# Fitting a nanobody to an ABM domain-containing protein

How can a binder cover oily side chains while also satisfying the polar backbone that runs between them? That is the problem posed by this site on an ABM domain-containing protein from Mucilaginibacter, where strands, a helical stretch and a C-terminal tail present both kinds of surface.

Target sequence: MTLYEFEALNLNEKADAVWRGAFLADREEDGRRIQLYSLPGCYVEVFYDTEANKIVEFRAFSNTQRLAPYLAQINFI

Starting nanobody (VHH): QLQLVESGGGLVQAGGSMRLSCAASRNIFALTIGWHRQAPGKQRELVAKILADVTEYADSVKGRFTISRDNTKNTVYLQMNSLKVEDTAVYYCAATDSPGRKEYWGQGTQVTVSS

Predicted complex (target, then binder):
């Protein structure tokens, strides 16, 4: 699914597409949990409000440089 | 459970090249994979790591080493060029599952660079 095709989906369709994707990583920012998924042709960040346990936003991108912050924060102990 | 098995180590002269392989027992697409090394008397250090298509390298190996993956073979590689005596170490492959933060480590492969 291309970036353009994902952006055209409604909210339920976006959730279904992400559900079928591959989870790659997560991070936390300002009390929100952000989950990164890989789809064919794009990546999607899913923003959660952890107190409300609700999806707040989907942000799609195709530029792999946007993955660098996730890789930088994944460390081996 | 994930098992990692390193191979390709051995003796090489300074200025030479060597390729390490890390074979995984299952699909590794969604994992972060890293190569680490430990020289005698030193702490283990990250050499390179990869998530999907994005890579990161230690400064000491940048430009000389390349991490890559072949998802069809569940294998990660470390191509080491322009080897130095200082690169002598046991090299370990590691993988981590980001959500659970479980770490999986191979047993290591010795790389010895002679002058």

All complexes here are computer models, and the binding outcomes are predicted from them rather than measured. Numbering runs sequentially along each chain and follows no antibody scheme.

At the start, the binder's T32, H36, A94, T96, E103 and W105 surround F76 in the target's tail. CDR2 lies along the target's helical residues T64, L67, A68 and L71, while binder F29, S98 and P99 meet the strands. Each trial mutates the best design so far, called the incumbent, and is compared with it.

## The tail and the adjoining helix

Trial 1 makes E103T in CDR3, and the predicted grip on the target is tighter than before. Glutamate lies against target F76 and I77 and hydrogen-bonds to the I77 backbone. Threonine keeps that bond and the F76 contact, so a compact, uncharged side chain may suit this greasy tail better. Nearby, binder L46 and K49 gain contact with target F76, binder T32 loses it, and K49 gives up a hydrogen bond to target N75. E103T is carried forward.

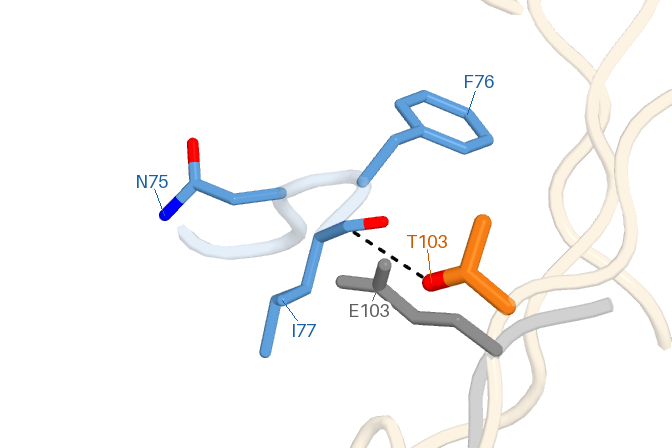
E103T beside target N75, F76 and I77, with the old side chain in gray, the new one in orange and the target's residues in blue. Dashes in these pictures mark polar contacts in a single prediction; some don't hold up in repeat predictions, and the text doesn't count them.

Trial 2 makes K49M in CDR2, and predicted affinity sinks far below the incumbent's. Lysine does two jobs here: its carbon chain rests on target L71 and F76, and its amino group hydrogen-bonds to the backbone of target L71 and I74. Methionine cannot donate those bonds, a plausible cause, although the variant yields no reliable complex to inspect.

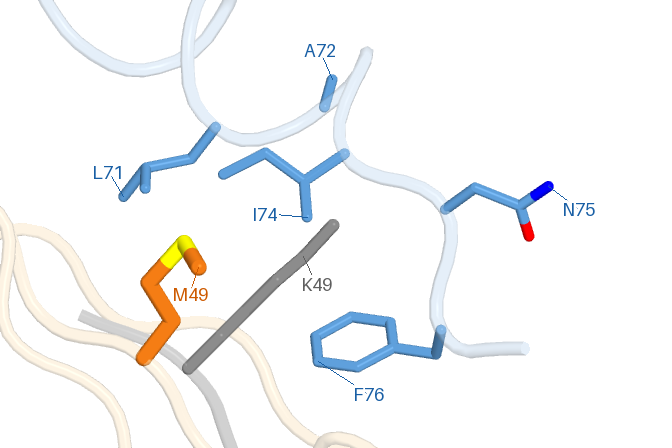
K49M with target L71, I74 and F76.

In trial 3, binding under T103V is predicted to be preserved. Valine has threonine's branched shape without the hydroxyl. It stays against target F76 and loses the backbone bond to target I77, while binder H36 and W105 pick up contacts with I77. The bond seems dispensable, or else the new packing compensates. With no clear gain, the incumbent keeps T103.

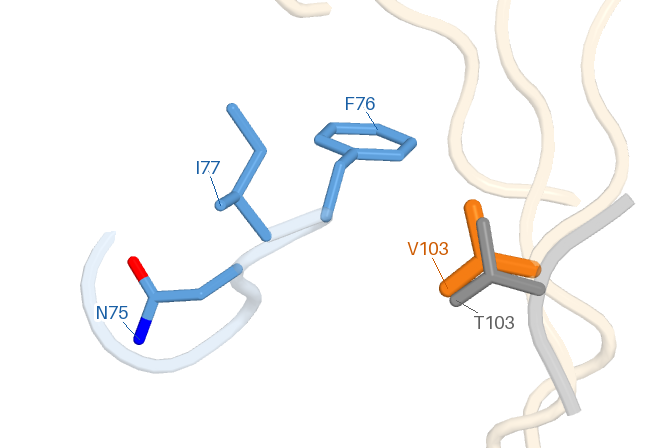
T103V next to target N75, F76 and I77.

Trial 4 pairs A30G with T103D, and the binder is expected to hold the target less strongly. In CDR1, A30 only grazes target F23 and L24, and glycine grazes L24 alone. Aspartate retains threonine's contacts with target F76 and the I77 backbone, and binder T32 regains F76, so the contacts do not explain the decline. A charge beside the tail or a more flexible CDR1 could be responsible.

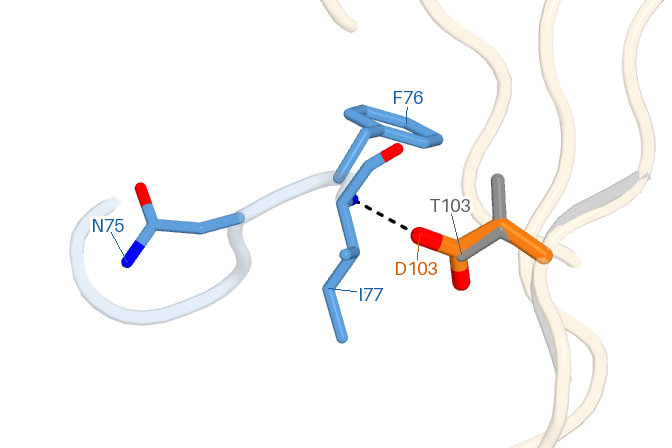
T103D near target F76 and I77, with the old binder laid onto the new pose.

Trial 5 combines L51K and T103N, and the modelled grip is far looser. In the incumbent, L51 covers target L71, and T103 meets target F76 and the I77 backbone. The variant cannot be placed with confidence, so its contacts are unknown. Putting a charge against a hydrophobic helix is a likely cost, but its effect cannot be separated from the asparagine's.

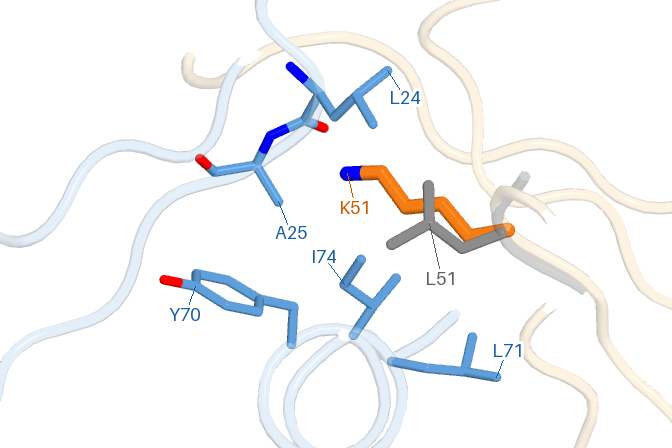
L51K near target L24, Y70 and L71, with the variant laid onto the earlier design's pose.

## CDR1 and the base of CDR3

With F29R in trial 6, computed affinity stays about level with the incumbent's. Phenylalanine rests on the target's strand residues A22 and S38, whereas arginine merely brushes target L24. Losing that packing has little effect, which suggests that it contributes little. The incumbent is unchanged.

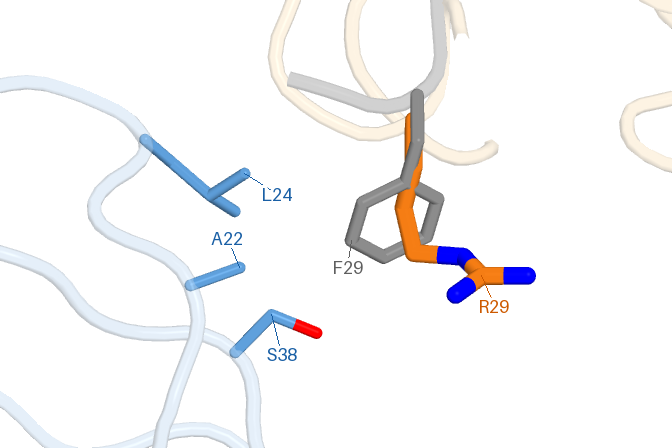
F29R with target A22, L24 and S38.

Trial 7 introduces I33L and T96Y, and predicted binding is greatly improved. Binder residue 33 hardly reaches target F76 in either form. At position 96, threonine touches only target F76, while tyrosine spans both I74 and F76. Binder D53 also gains a hydrogen bond to target T64, and binder V54 leaves target L71. A ring covering more of the hydrophobic tail is an attractive explanation, though neither mutation is tested alone. Both join the incumbent.

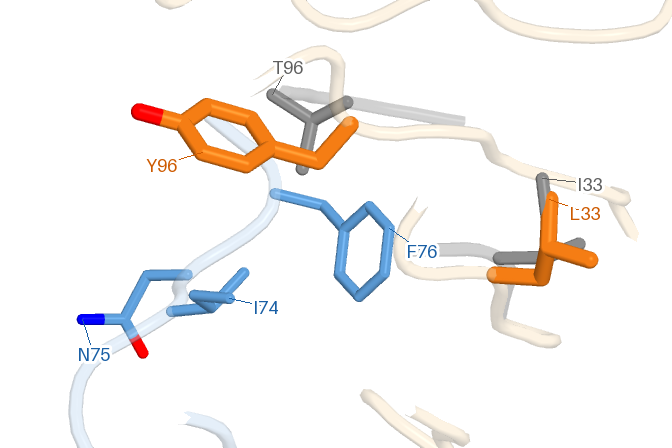
T96Y and I33L beside target I74, N75 and F76.

## CDR2 and CDR3 along the tail and strands

Trial 8 makes K49T, and the binder is expected to attach far less strongly. Threonine still touches target L71, but lysine's bonds to the L71 and I74 backbone are gone, as is its contact with target F76. The binder shifts: its D53 leaves target T64, its F29 trades target S38 for L24, and its T32 and L46 meet target L71 and I74, respectively. Methionine offers length without a donor, and threonine a donor without length, so this position appears to need both, perhaps with lysine's charge as well.

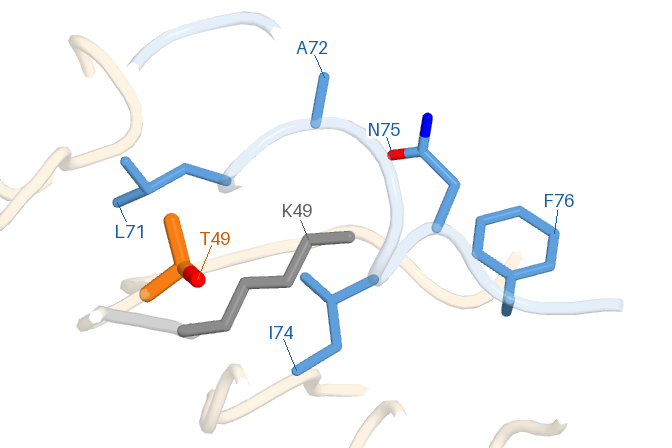
K49T with target L71, I74 and F76.

Trial 9 makes S98F and R101E in CDR3, and the predicted grip is looser than before. Serine contacts target F23 and hydrogen-bonds to the L24 backbone, whereas phenylalanine lies against target A25, D26, Q73 and I74. Arginine forms a salt bridge with target D26, while glutamate finds no lasting partner. Binder K49 adds a bond to the backbone of target A72, and binder V54 returns to target L71. The lost polar pairings may outweigh these additions, though either mutation could be at fault.

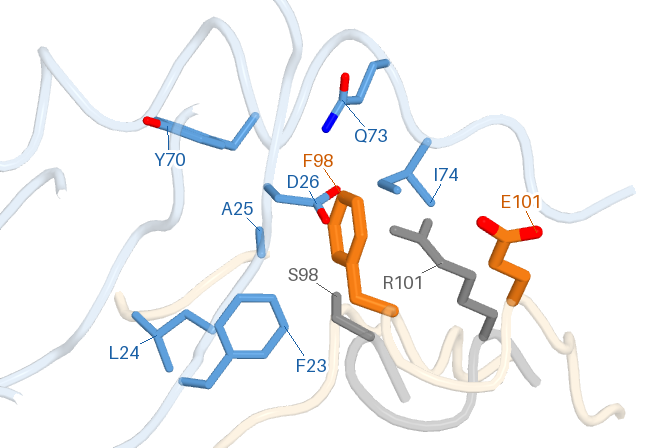
S98F and R101E among target F23, L24, A25, D26, Q73 and I74.

With A30G and Y96I in trial 10, computed affinity falls far below the incumbent's. Glycine again removes only a faint touch on target F23. Isoleucine keeps tyrosine's contact with target F76 but misses I74. Elsewhere, binder F29 leaves target S38, and binder V54 regains target L71. The result fits the idea that position 96 should span both tail residues, although A30G may share the blame.

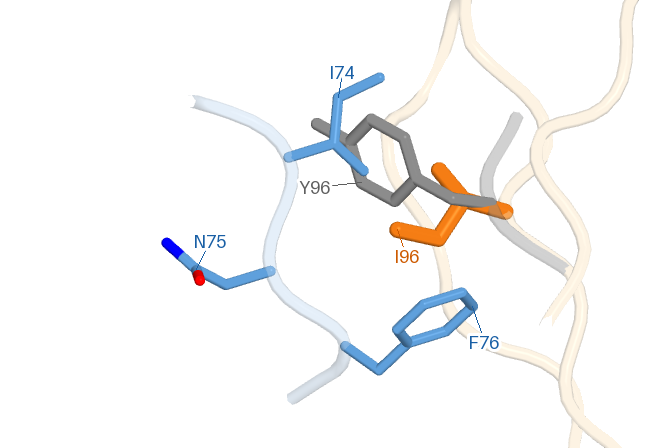
Y96I beside target I74, N75 and F76.

In trial 11, binding under T103M is predicted to be severely impaired. In this incumbent, threonine's only steady contact is with target F76, and methionine makes it too. Farther off, binder S98 loses its bond to the backbone of target L24, while binder V54 gains target L71. The longer side chain may disturb how CDR3 sits. Since threonine also outranks glutamate and ties with valine, a short, branched shape seems preferred.

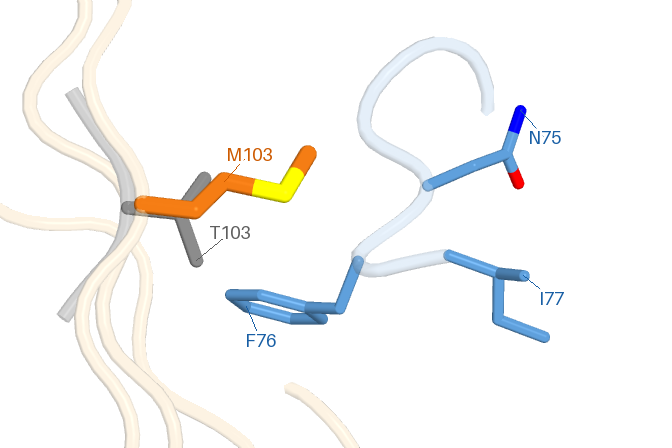
T103M next to target N75, F76 and I77.

Given R101H in trial 12, the binder is expected to hold on about as strongly. Arginine pairs with target D26 but also sits near the positive charge of target R33. Histidine only skims D26, and binder V54 again picks up target L71. Attraction and repulsion may roughly cancel for arginine, leaving the salt bridge worth little overall. R101 stays.

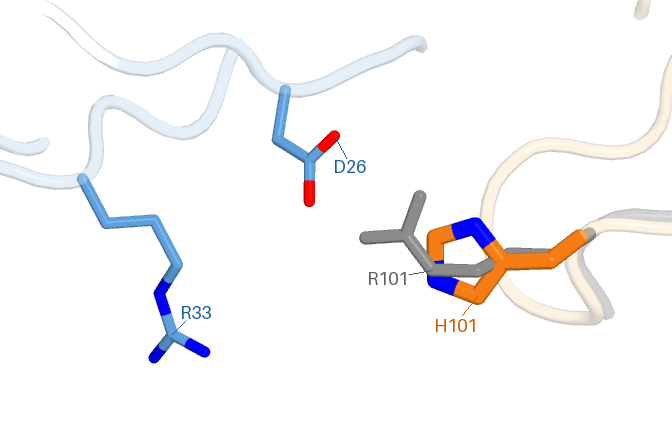
R101H with target D26 and R33.

## The helical stretch and its surroundings

Trial 13 combines A52V and P99R, and the modelled grip is tighter. In CDR2, alanine scarcely reaches target Y43 and L67, while valine settles against both. In CDR3, arginine lies on target F23 just as proline does. Binder V54 also regains target L71. Valine's extra methyl groups plausibly fill a hydrophobic gap, but the gain belongs to the pair, and both are carried forward.

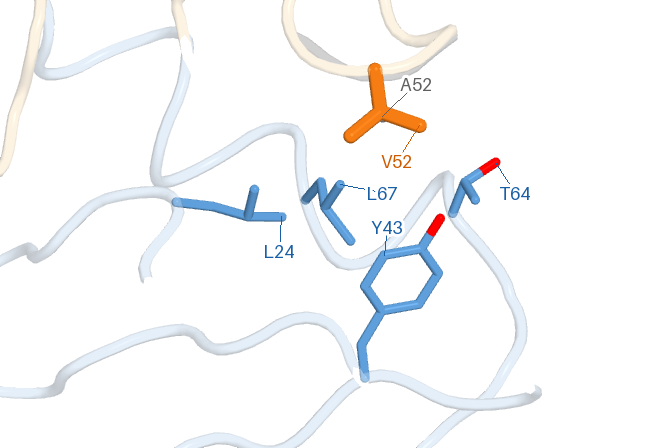
A52V among target L24, Y43, T64 and L67.

Trial 14 makes L51I and A94F, and predicted affinity drops far below the incumbent's. Leucine touches target L67 and L71, whereas isoleucine, which branches closer to the backbone, reaches only L71. Alanine sits against target F76, yet phenylalanine makes no stable target contact, and binder K49 loses F76 too. The ring may be too large for the space around F76, though the lost helix contact could also matter.

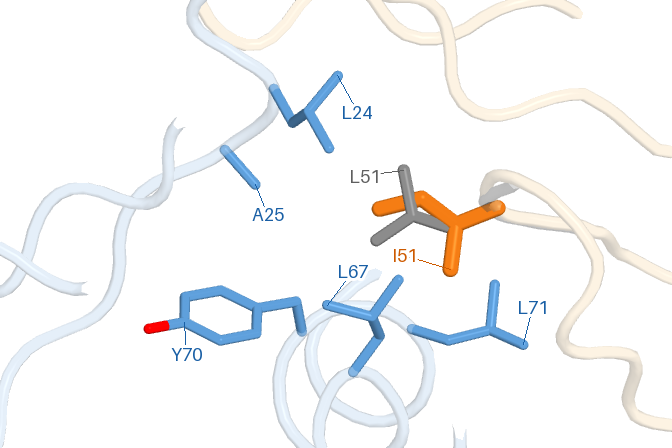
L51I near target L67, Y70 and L71.

In trial 15, modelled binding under R99Y is preserved. Tyrosine takes arginine's place against target F23, and binder W105 gains a contact with target I77. Proline, arginine and tyrosine all reach F23, so that contact seems undemanding about side-chain chemistry. The incumbent retains R99.

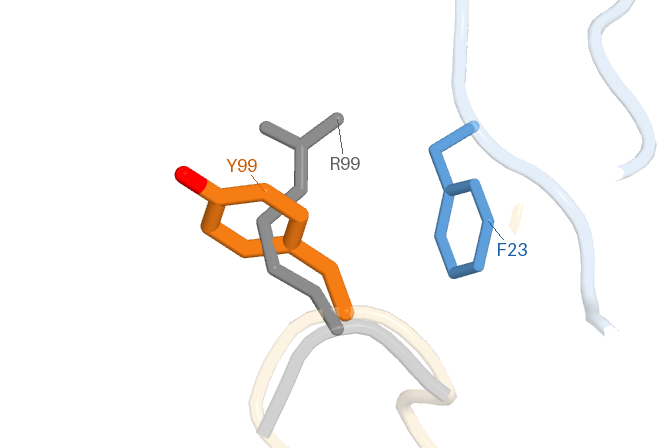
R99Y beside target F23.

With D53S in trial 16, the binder is expected to bind about as strongly as before. Serine keeps the hydrogen bond to target T64 but loses aspartate's packing there, while binder L51 adds target Y70 and binder V54 adds target L67. A small hydrogen-bonding group appears sufficient, with or without a charge. D53 remains.

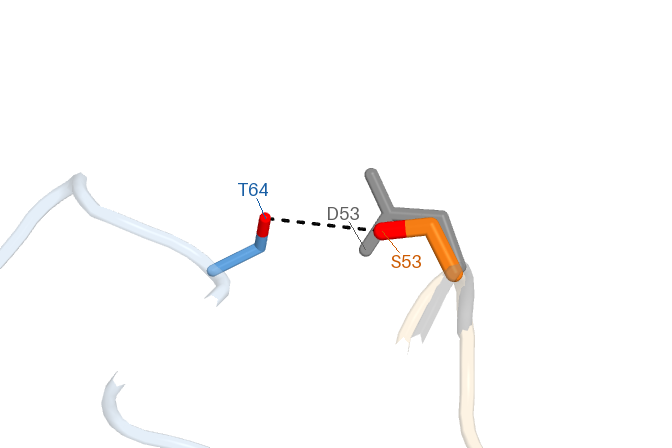
D53S beside target T64.

## The assembled interface

The best design overall is the one from trial 13, carrying I33L, A52V, T96Y, P99R and E103T. Its predicted binding is far better than that of the starting nanobody, and its interface is modelled with confidence.

Final sequence: QLQLVESGGGLVQAGGSMRLSCAASRNIFALTLGWHRQAPGKQRELVAKILVDVTEYADSVKGRFTISRDNTKNTVYLQMNSLKVEDTAVYYCAAYDSRGRKTYWGQGTQVTVSS

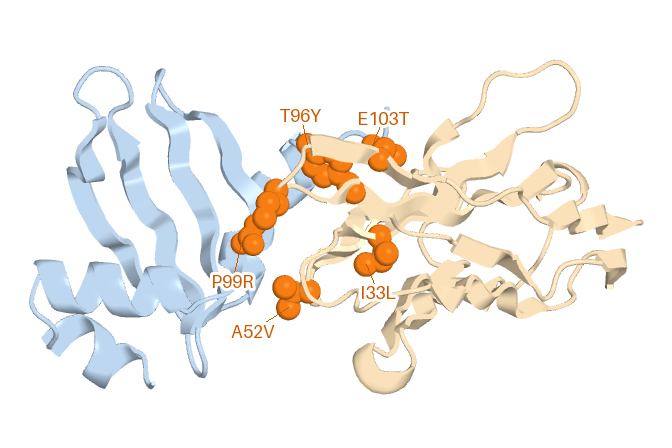
The whole final complex, with the target in pale blue, the binder in pale orange and the side chains that differ from the start as orange spheres.

The predictions favor a binder that encloses target F76 while hydrogen-bonding to the backbone nearby. Binder K49 has the clearest support, reaching the backbone of target L71 and I74. Around it, the preferred arrangement has tyrosine at binder position 96 spanning target I74 and F76, threonine or valine at 103, and H36, L46, W105 and a small A94 completing the enclosure.

Along the target's helix, the models favor hydrophobic binder residues, with leucine at 51 and valine at 52. At the strand, they favor keeping binder S98 and its backbone hydrogen bond. These preferences, like those at 94 and 96, rest on paired mutations and are less certain. Binder positions 29, 53, 99 and 101 each tolerate the single replacement tested.

The predictions argue most directly against replacing K49 or putting a long side chain at 103. More tentatively, they disfavor charge at 51 or 103, bulky rings at 94 or 98, glycine at 30, and a residue at 96 too short to reach target I74.